The starting design was a 65-residue minibinder that laid two helices against its target, an HNH endonuclease. All structures and binding outcomes described here were computed, and none was measured.

Target sequence: MKKLKRDPVKYIRDRAKSKYEKGTECHICGASTELDFHHFYTLAPLLREWLKEKQKQRPEHYTDEYIVIWRDEFIEDKWAELYEHTVTLCHKHHLELHRLYGRNPALVTAKKQMRWVEIQRDKHGMV

Starting binder sequence: QSERERMIKILKAIKEKLEDELKRIFKKILNGEISKEEAEEEVEKIKEMLEMVDEMIDELERLGQ

Here is the predicted structure of the unmutated complex.
Amino acid sequence: MKKLKRDPVKYIRDRAKSKYEKGTECHICGASTELDFHHFYTLAPLLREWLKEKQKQRPEHYTDEYIVIWRDEFIEDKWAELYEHTVTLCHKHHLELHRLYGRNPALVTAKKQMRWVEIQRDKHGMV
Amino acid sequence: QSERERMIKILKAIKEKLEDELKRIFKKILNGEISKEEAEEEVEKIKEMLEMVDEMIDELERLGQ
């Protein structure tokens, strides 16, 4: 039986992205060009931790073969992390965030990232 | 460029329909309505179509770089 080629994170991202609420300007400085969309909770480790817990209860259900079934459950369970705990940043400020926390930040740094963004926003006089 | 982007959108729509069909079959297997063996031929057919669609999308995206 032929295995699906795409990794699980891409299956989630492709399914979820139609509902993203991307801003029209950088949250820090108001720039309207070269905008990036950032998740404070890195998707790969978020999915990995969720799957680990689900597989303890139903290992036969939460397999790569059945990803088309359980990916909607993941999206519902992690709705806040996918759609609320996000930010639109210009490329400059997105790179600065990456310099401080890495390109794939650890999940535990999400609140620190959020605080850093709000501090920078305050420094730019944004409301 | 516009034609390539339109084709990618169409292929992604086809991919989503194939994935929904696969989801429907797998739900029947998991709830015991059909066996995995009964569904095997249709599942393999859909997986082959998904592979073909994914390859087409990847090729079109590569050409646009």

On the binder's first helix, Lys23, Phe26 and Leu30 covered a largely hydrophobic target patch formed by Tyr66, Val68 and Ile69, while Glu16, Glu19 and Asp20 paired with target arginines. On the second, Glu44, Glu51 and Asp54 met the target's basic N-terminal segment. Below, edited residues always belong to the binder and their contact partners to the target. The baseline is the best design at each point.

## Variant 1: position 26

Alanine in place of Phe26 removed a ring that had rested on target Glu65, Tyr66, Val68 and Ile69. The variant was predicted to bind worse. It could not be placed reliably, perhaps because a methyl group covered too little of the patch.

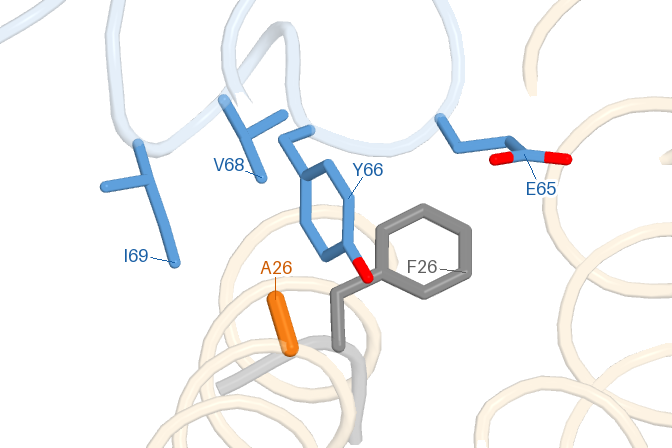
Alanine (orange) in place of Phe26 (gray), with target Glu65, Tyr66, Val68 and Ile69 in blue. The close-ups each come from a single predicted structure, whose polar contacts are dashed; the discussion ignores those that don't recur across predictions.

## Variant 2: positions 23, 44, 47, 51

Methionine stood in place of Lys23, isoleucine in place of Lys47, and tryptophan in place of both Glu44 and Glu51. The lysines had paired with target Asp72 and Glu65, and the glutamates had met the N-terminal segment. This combination ranked lower. Its placement was uncertain, possibly reflecting the loss of salt bridges.

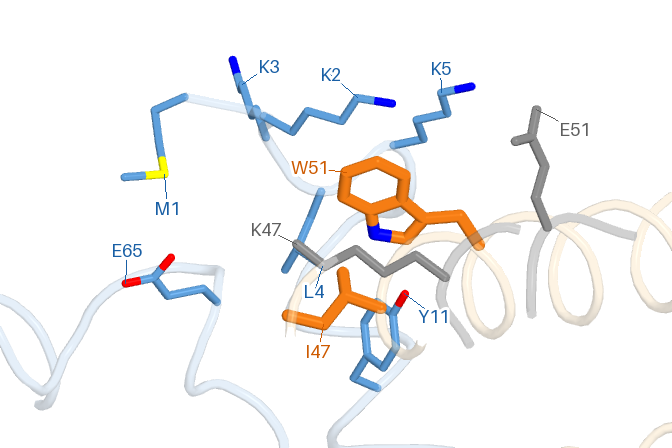
Tryptophan in place of Glu51 and isoleucine in place of Lys47, with target Met1 to Lys5, Tyr11 and Glu65.

## Variant 3: positions 22, 27, 30, 55

The edits put phenylalanine, arginine, aspartate and alanine in place of Leu22, Lys27, Leu30 and Glu55, respectively. Only Leu30 had made substantial contact, with target Tyr66. The modelled interaction weakened, and no clear binding mode emerged. Aspartate may have suited the aromatic partner poorly, though it was not tested alone.

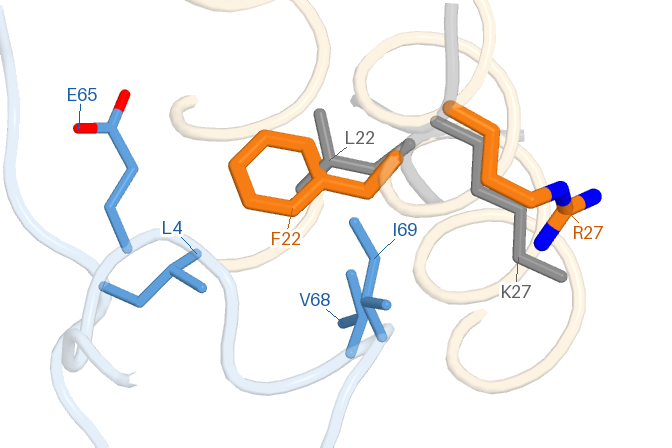
Phenylalanine in place of Leu22 and arginine in place of Lys27, overlaid on the baseline pose near target Val68 and Ile69.

## Variant 4: positions 16, 19, 44, 51

Leucine, tryptophan, alanine and arginine went in place of Glu16, Glu19, Glu44 and Glu51, which between them had engaged target Arg15, Arg71, Lys2 and Lys5. The set was predicted to be deleterious. No dependable pose remained, plausibly because the binder had lost acids facing a basic surface.

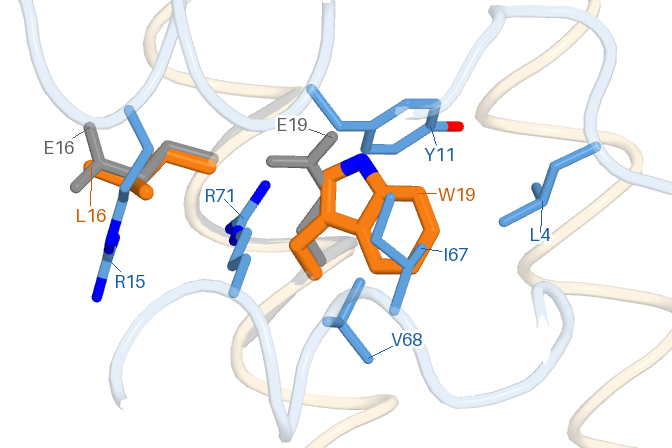
Tryptophan in place of Glu19 and leucine in place of Glu16, overlaid on the baseline pose near target Tyr11, Arg15 and Arg71.

## Variant 5: position 22

Phenylalanine in place of Leu22, which had only grazed target Val68, was the sole edit. It ranked lower than the baseline. With the binder's position unresolved, the contacts offered no explanation.

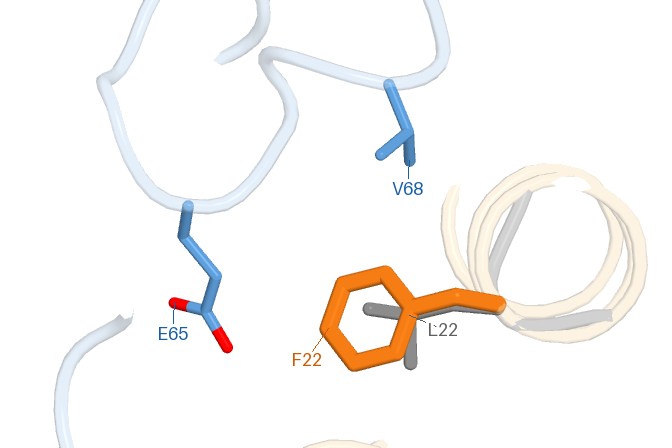
Phenylalanine in place of Leu22, overlaid on the baseline pose near target Glu65 and Val68.

## Variant 6: positions 27, 30, 47, 58

This variant had tyrosine in place of Leu30 and glutamate in place of Lys27, Lys47 and Asp58. Leu30 had touched target Tyr66, Lys27 had brushed Ile69, and Lys47 had paired with Glu65; Asp58 had no regular partner. The modelled interface deteriorated and became ill-defined. Repulsion between the new Glu47 and target Glu65 was one possible cause.

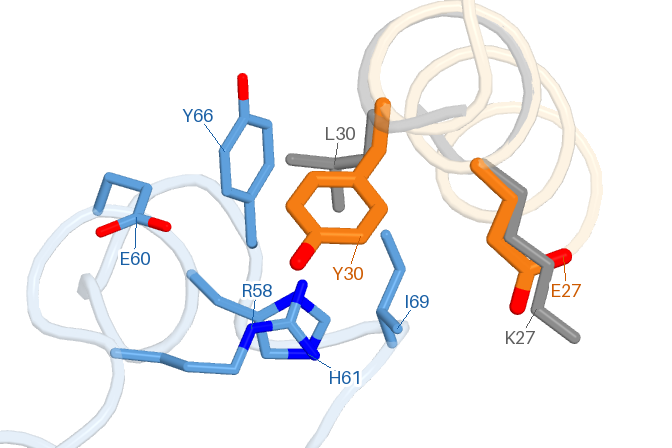
Tyrosine in place of Leu30 and glutamate in place of Lys27, overlaid on the baseline pose near target His61, Tyr66 and Ile69.

## Variant 7: positions 15, 26, 44, 54

Histidine went in place of Lys15, tyrosine in place of Phe26, and tryptophan in place of Glu44 and Asp54. Lys15 had paired with target Asp14 while lying near the like-charged Arg6. Phe26 had covered the hydrophobic patch, Glu44 had met Met1 and Lys2, and Asp54 had paired with Arg6. The variant was predicted to bind better and became the baseline.

Tyr26 kept the ring's contacts and added a hydrogen bond to target Glu65. Trp44 lay against Lys2, and Trp54 against Leu4, Arg6 and Tyr11, while His15 had no lasting contact. Extra packing and hydrogen bonding may have helped, but no single edit could be credited.

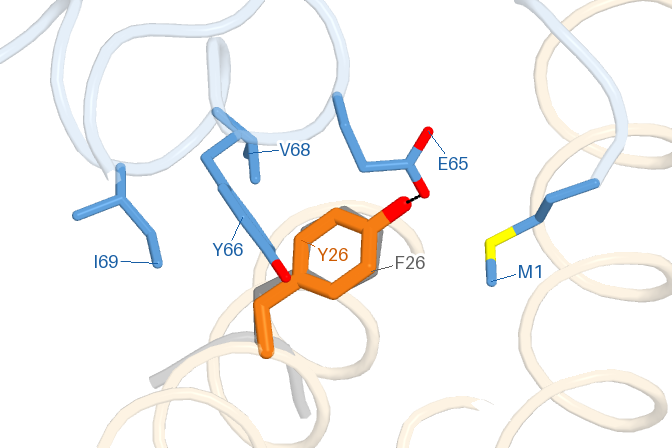
Tyrosine in place of Phe26, with target Glu65, Tyr66, Val68 and Ile69.

## Variant 8: positions 19, 26, 27, 47

The edits were aspartate in place of Glu19, histidine in place of Lys27, and glutamate in place of Tyr26 and Lys47. Glu19 had engaged target Tyr11, Val68 and Arg71, Lys27 had skimmed Ile69, and Tyr26 and Lys47 had both bonded with Glu65. The modelled interaction became much weaker, with no settled pose. Losing the ring and crowding acids around target Glu65 probably contributed.

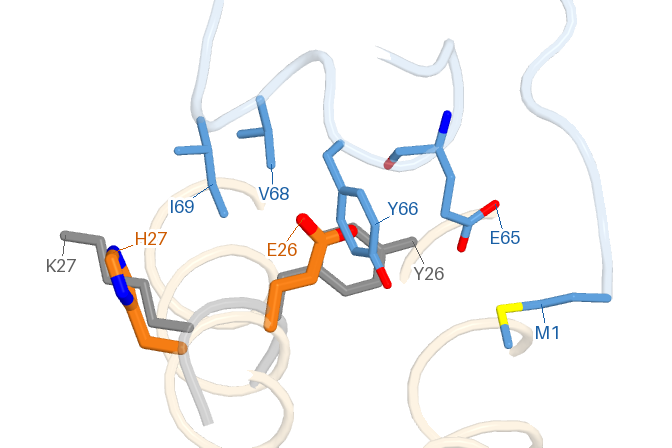
Glutamate in place of Tyr26 and histidine in place of Lys27, overlaid on the baseline pose near target Glu65, Tyr66 and Ile69.

## Variant 9: position 54

Glycine in place of Trp54 removed a side chain lying on target Leu4, Arg6 and Tyr11. The edit was predicted to be beneficial and was carried forward. Gly54 scarcely reached Arg6; elsewhere, binder Lys12 gained a salt bridge to target Asp14, and binder Leu30 left target Tyr66. These contacts did not readily explain the gain, but the large ring appeared dispensable.

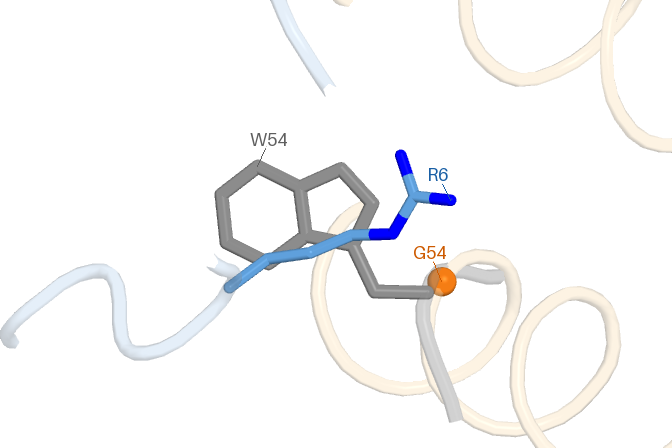
Glycine in place of Trp54 near target Arg6, with the previous binder overlaid on the new pose.

## Variant 10: positions 26, 48, 51, 54

Tryptophan stood in place of Tyr26, tyrosine in place of Glu51, and arginine in place of Glu48 and Gly54. Tyr26 had covered the patch, Glu48 had paired with target Lys2, Glu51 had bonded to the Lys5 backbone, and Gly54 had grazed Arg6. The variant ranked far lower and could not be placed with confidence. The target's basic N-terminal segment may have repelled the arginines.

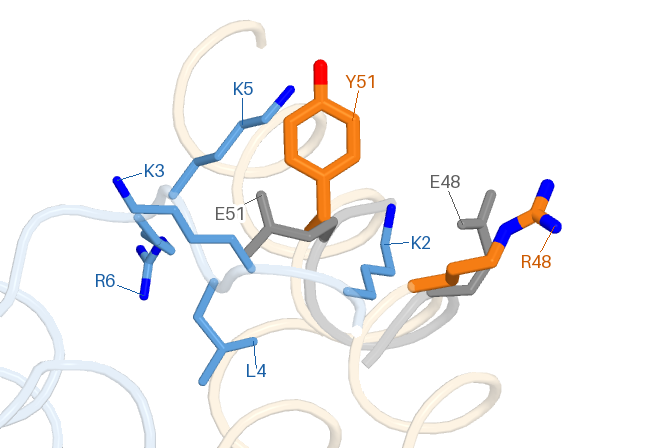
Tyrosine in place of Glu51 and arginine in place of Glu48, overlaid on the baseline pose near target Lys2 to Arg6.

## Variant 11: positions 21, 23, 26, 43

Methionine, arginine, phenylalanine and isoleucine went in place of Glu21, Lys23, Tyr26 and Val43. Lys23 had touched target Val68, Ile69 and Asp72, and Tyr26 had hydrogen-bonded to Glu65; the others lacked steady partners. The modelled interface deteriorated sharply, leaving no reliable geometry. Loss of the tyrosine hydroxyl could have mattered, but the accompanying edits obscured the cause.

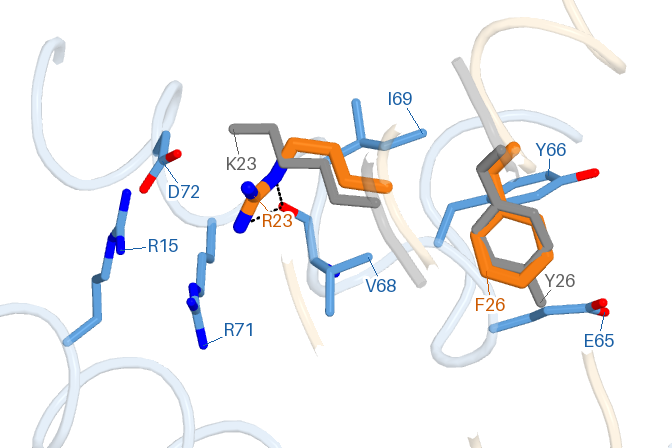
Phenylalanine in place of Tyr26 and arginine in place of Lys23, with target Glu65, Val68, Ile69 and Asp72.

## Variant 12: positions 16, 27, 50, 51

This variant carried proline in place of Glu16, phenylalanine in place of Lys27 and Leu50, and methionine in place of Glu51. In that order, the old residues had touched target Arg15, Ile69, Leu4 and the segment around Lys5. It was predicted to bind far worse, and its pose was uncertain. Proline may have distorted the first helix, and methionine could not replace the glutamate's hydrogen bond.

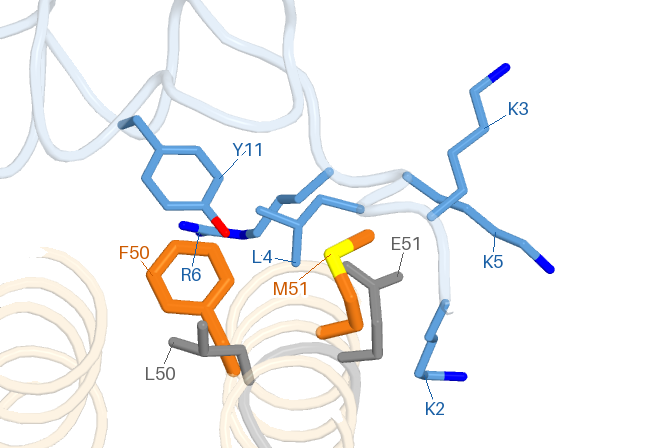
Methionine in place of Glu51 and phenylalanine in place of Leu50, overlaid on the baseline pose near target Lys2 to Arg6 and Tyr11.

## Variant 13: positions 22, 47, 51, 55

Phenylalanine, methionine, aspartate and glutamine went in place of Leu22, Lys47, Glu51 and Glu55. Leu22 had rested on target Val68, Lys47 had engaged Lys2, Leu4 and Glu65, and Glu51 had met Lys2, Leu4 and Lys5. Glu55 had no consistent partner. The modelled interface improved greatly, and all four edits entered the baseline.

The binder shifted. Phe22 spread across target Glu65, Tyr66, Val68 and Ile69, Met47 lay against Leu4, Glu65 and Val68, and Gln55 reached Arg6. Asp51 hydrogen-bonded to target Tyr11 and to the backbone of Lys5 and Arg6, an arrangement that plausibly suited its shorter side chain. Because Phe22 alone had ranked lower in the starting design, any benefit from it probably depended on other edits.

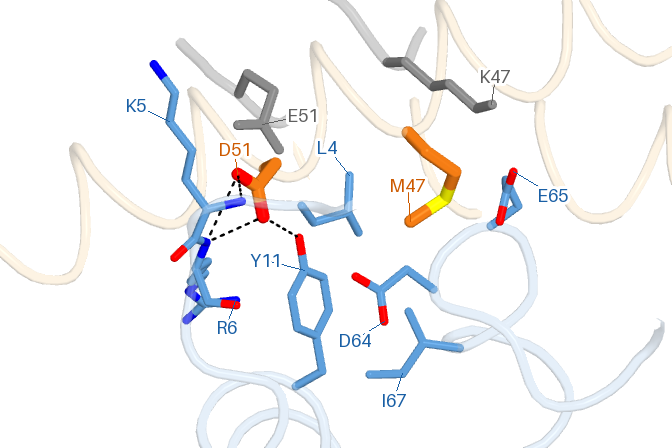
Aspartate in place of Glu51 and methionine in place of Lys47, with target Leu4, Lys5, Arg6, Tyr11 and Glu65.

## Variant 14: position 26

Alanine went in place of Tyr26, which now sat on target Tyr66 and Ile69. The edit was predicted to be strongly deleterious. Ala26 still touched both residues, but binder Lys36 lost contact with target Tyr66. The methyl group presumably buried much less surface than the ring had.

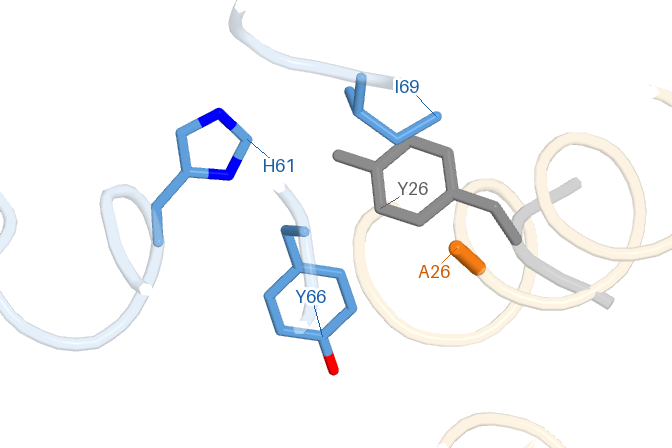
Alanine in place of Tyr26, with target His61, Tyr66 and Ile69.

## Variant 15: positions 19, 22, 51, 54

The edits were alanine in place of Glu19, tyrosine in place of Phe22 and Asp51, and proline in place of Gly54. Glu19 had paired with target Arg71, Phe22 had covered the patch, Asp51 had bonded to Lys5, Arg6 and Tyr11, and Gly54 had brushed Arg6. The variant ranked far lower, without a trustworthy pose. Lost polar bonds and a proline within the second helix were both plausible causes.

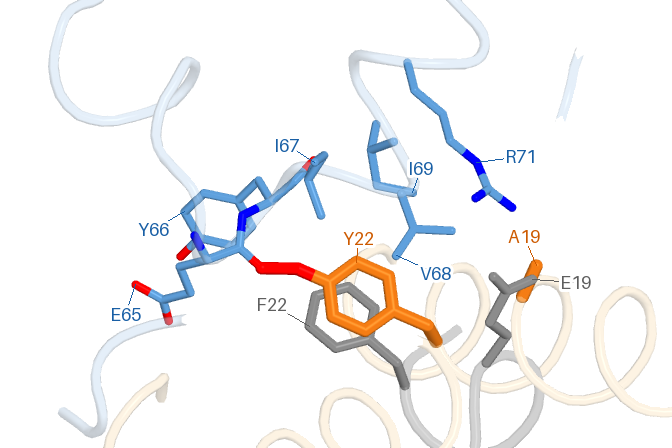
Tyrosine in place of Phe22 and alanine in place of Glu19, with target Glu65 to Ile69 and Arg71.

## Variant 16: position 43

Glutamate was tried in place of Val43, which had leaned on target Tyr66. The edit was predicted to be roughly neutral and was not retained. Glu43 kept that contact and added a hydrogen bond to Tyr66, but its closeness to the like-charged target Glu65 may have cancelled any gain.

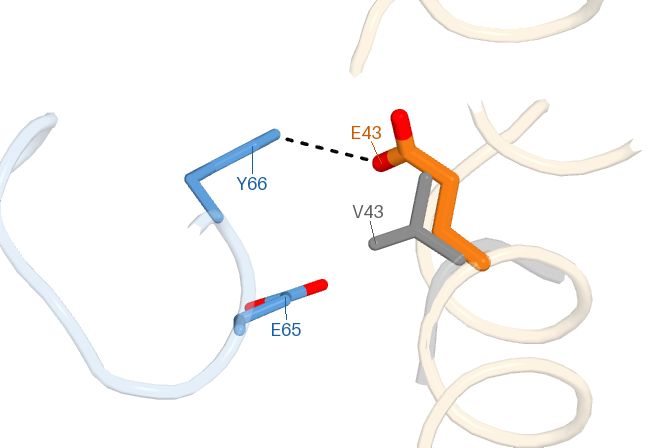
Glutamate in place of Val43, with target Glu65 and Tyr66.

## Variant 17: position 44

Leucine went in place of Trp44, which had spanned target Lys2, Lys3, Leu4 and Glu65. The modelled interaction got much weaker. Leu44 reached only Lys2, suggesting that the broad indole was needed to bridge the target's N-terminal segment and Glu65 loop.

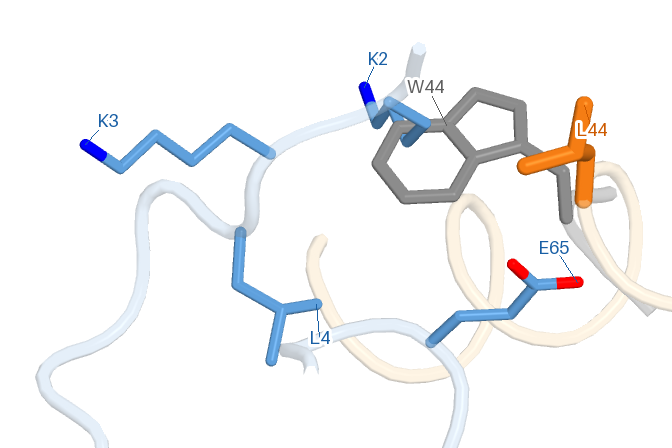
Leucine in place of Trp44, with target Lys2, Lys3, Leu4 and Glu65.

## Variant 18: position 26

Leucine in place of Tyr26 substituted a branched side chain for the ring on target Tyr66 and Ile69. The variant was predicted to bind far worse. Leu26 touched the same residues, but the binder adopted a different pose, so hydrophobicity alone seemed insufficient here.

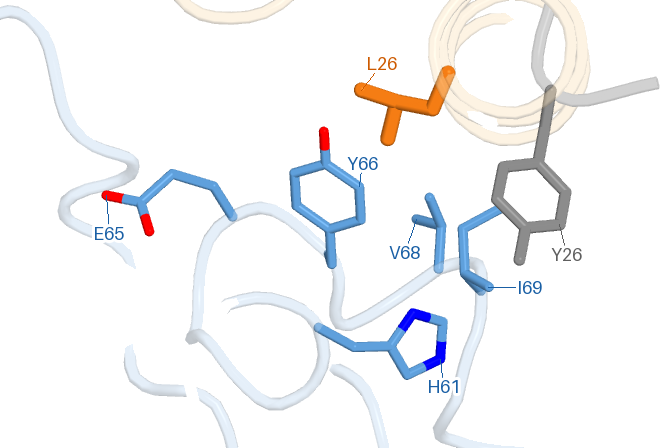
Leucine in place of Tyr26, with target His61, Glu65, Tyr66, Val68 and Ile69.

## The resulting design

Variant 13 was the best overall and ranked far higher than the start. It carried the new residues His15, Phe22, Tyr26, Trp44, Met47, Asp51, Gly54 and Gln55, and its interface was modelled with confidence.

Final binder sequence: QSERERMIKILKAIHEKLEDEFKRIYKKILNGEISKEEAEEEVWKIMEMLDMVGQMIDELERLGQ

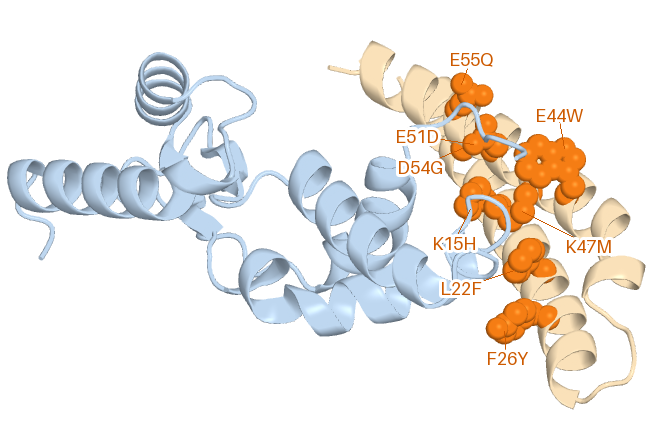
The whole final complex, with the target pale blue, the binder pale orange, and side chains that differ from the start as orange spheres.

The predictions favored a binder that held both the target's hydrophobic patch and its N-terminal segment. Single edits gave the clearest support to two binder aromatics: Tyr26 on target Tyr66 and Ile69, and Trp44 between target Lys2 to Leu4 and Glu65. Evidence from grouped edits favored phenylalanine at binder position 22 over the patch, methionine at 47 between target Leu4 and Val68, and a short acid at 51 for the backbone of target Lys5 and Arg6. Binder Glu19 and Asp58 supplied salt bridges to target Arg71 and Arg6.

The predictions disfavored smaller aliphatic residues at binder positions 26 and 44, and preferred glycine to tryptophan at 54. Less certainly, since these edits came in groups, they argued against helical prolines, glutamate at 26 or 47 beside target Glu65, and stripping away too many of the acids that faced the target's basic surface.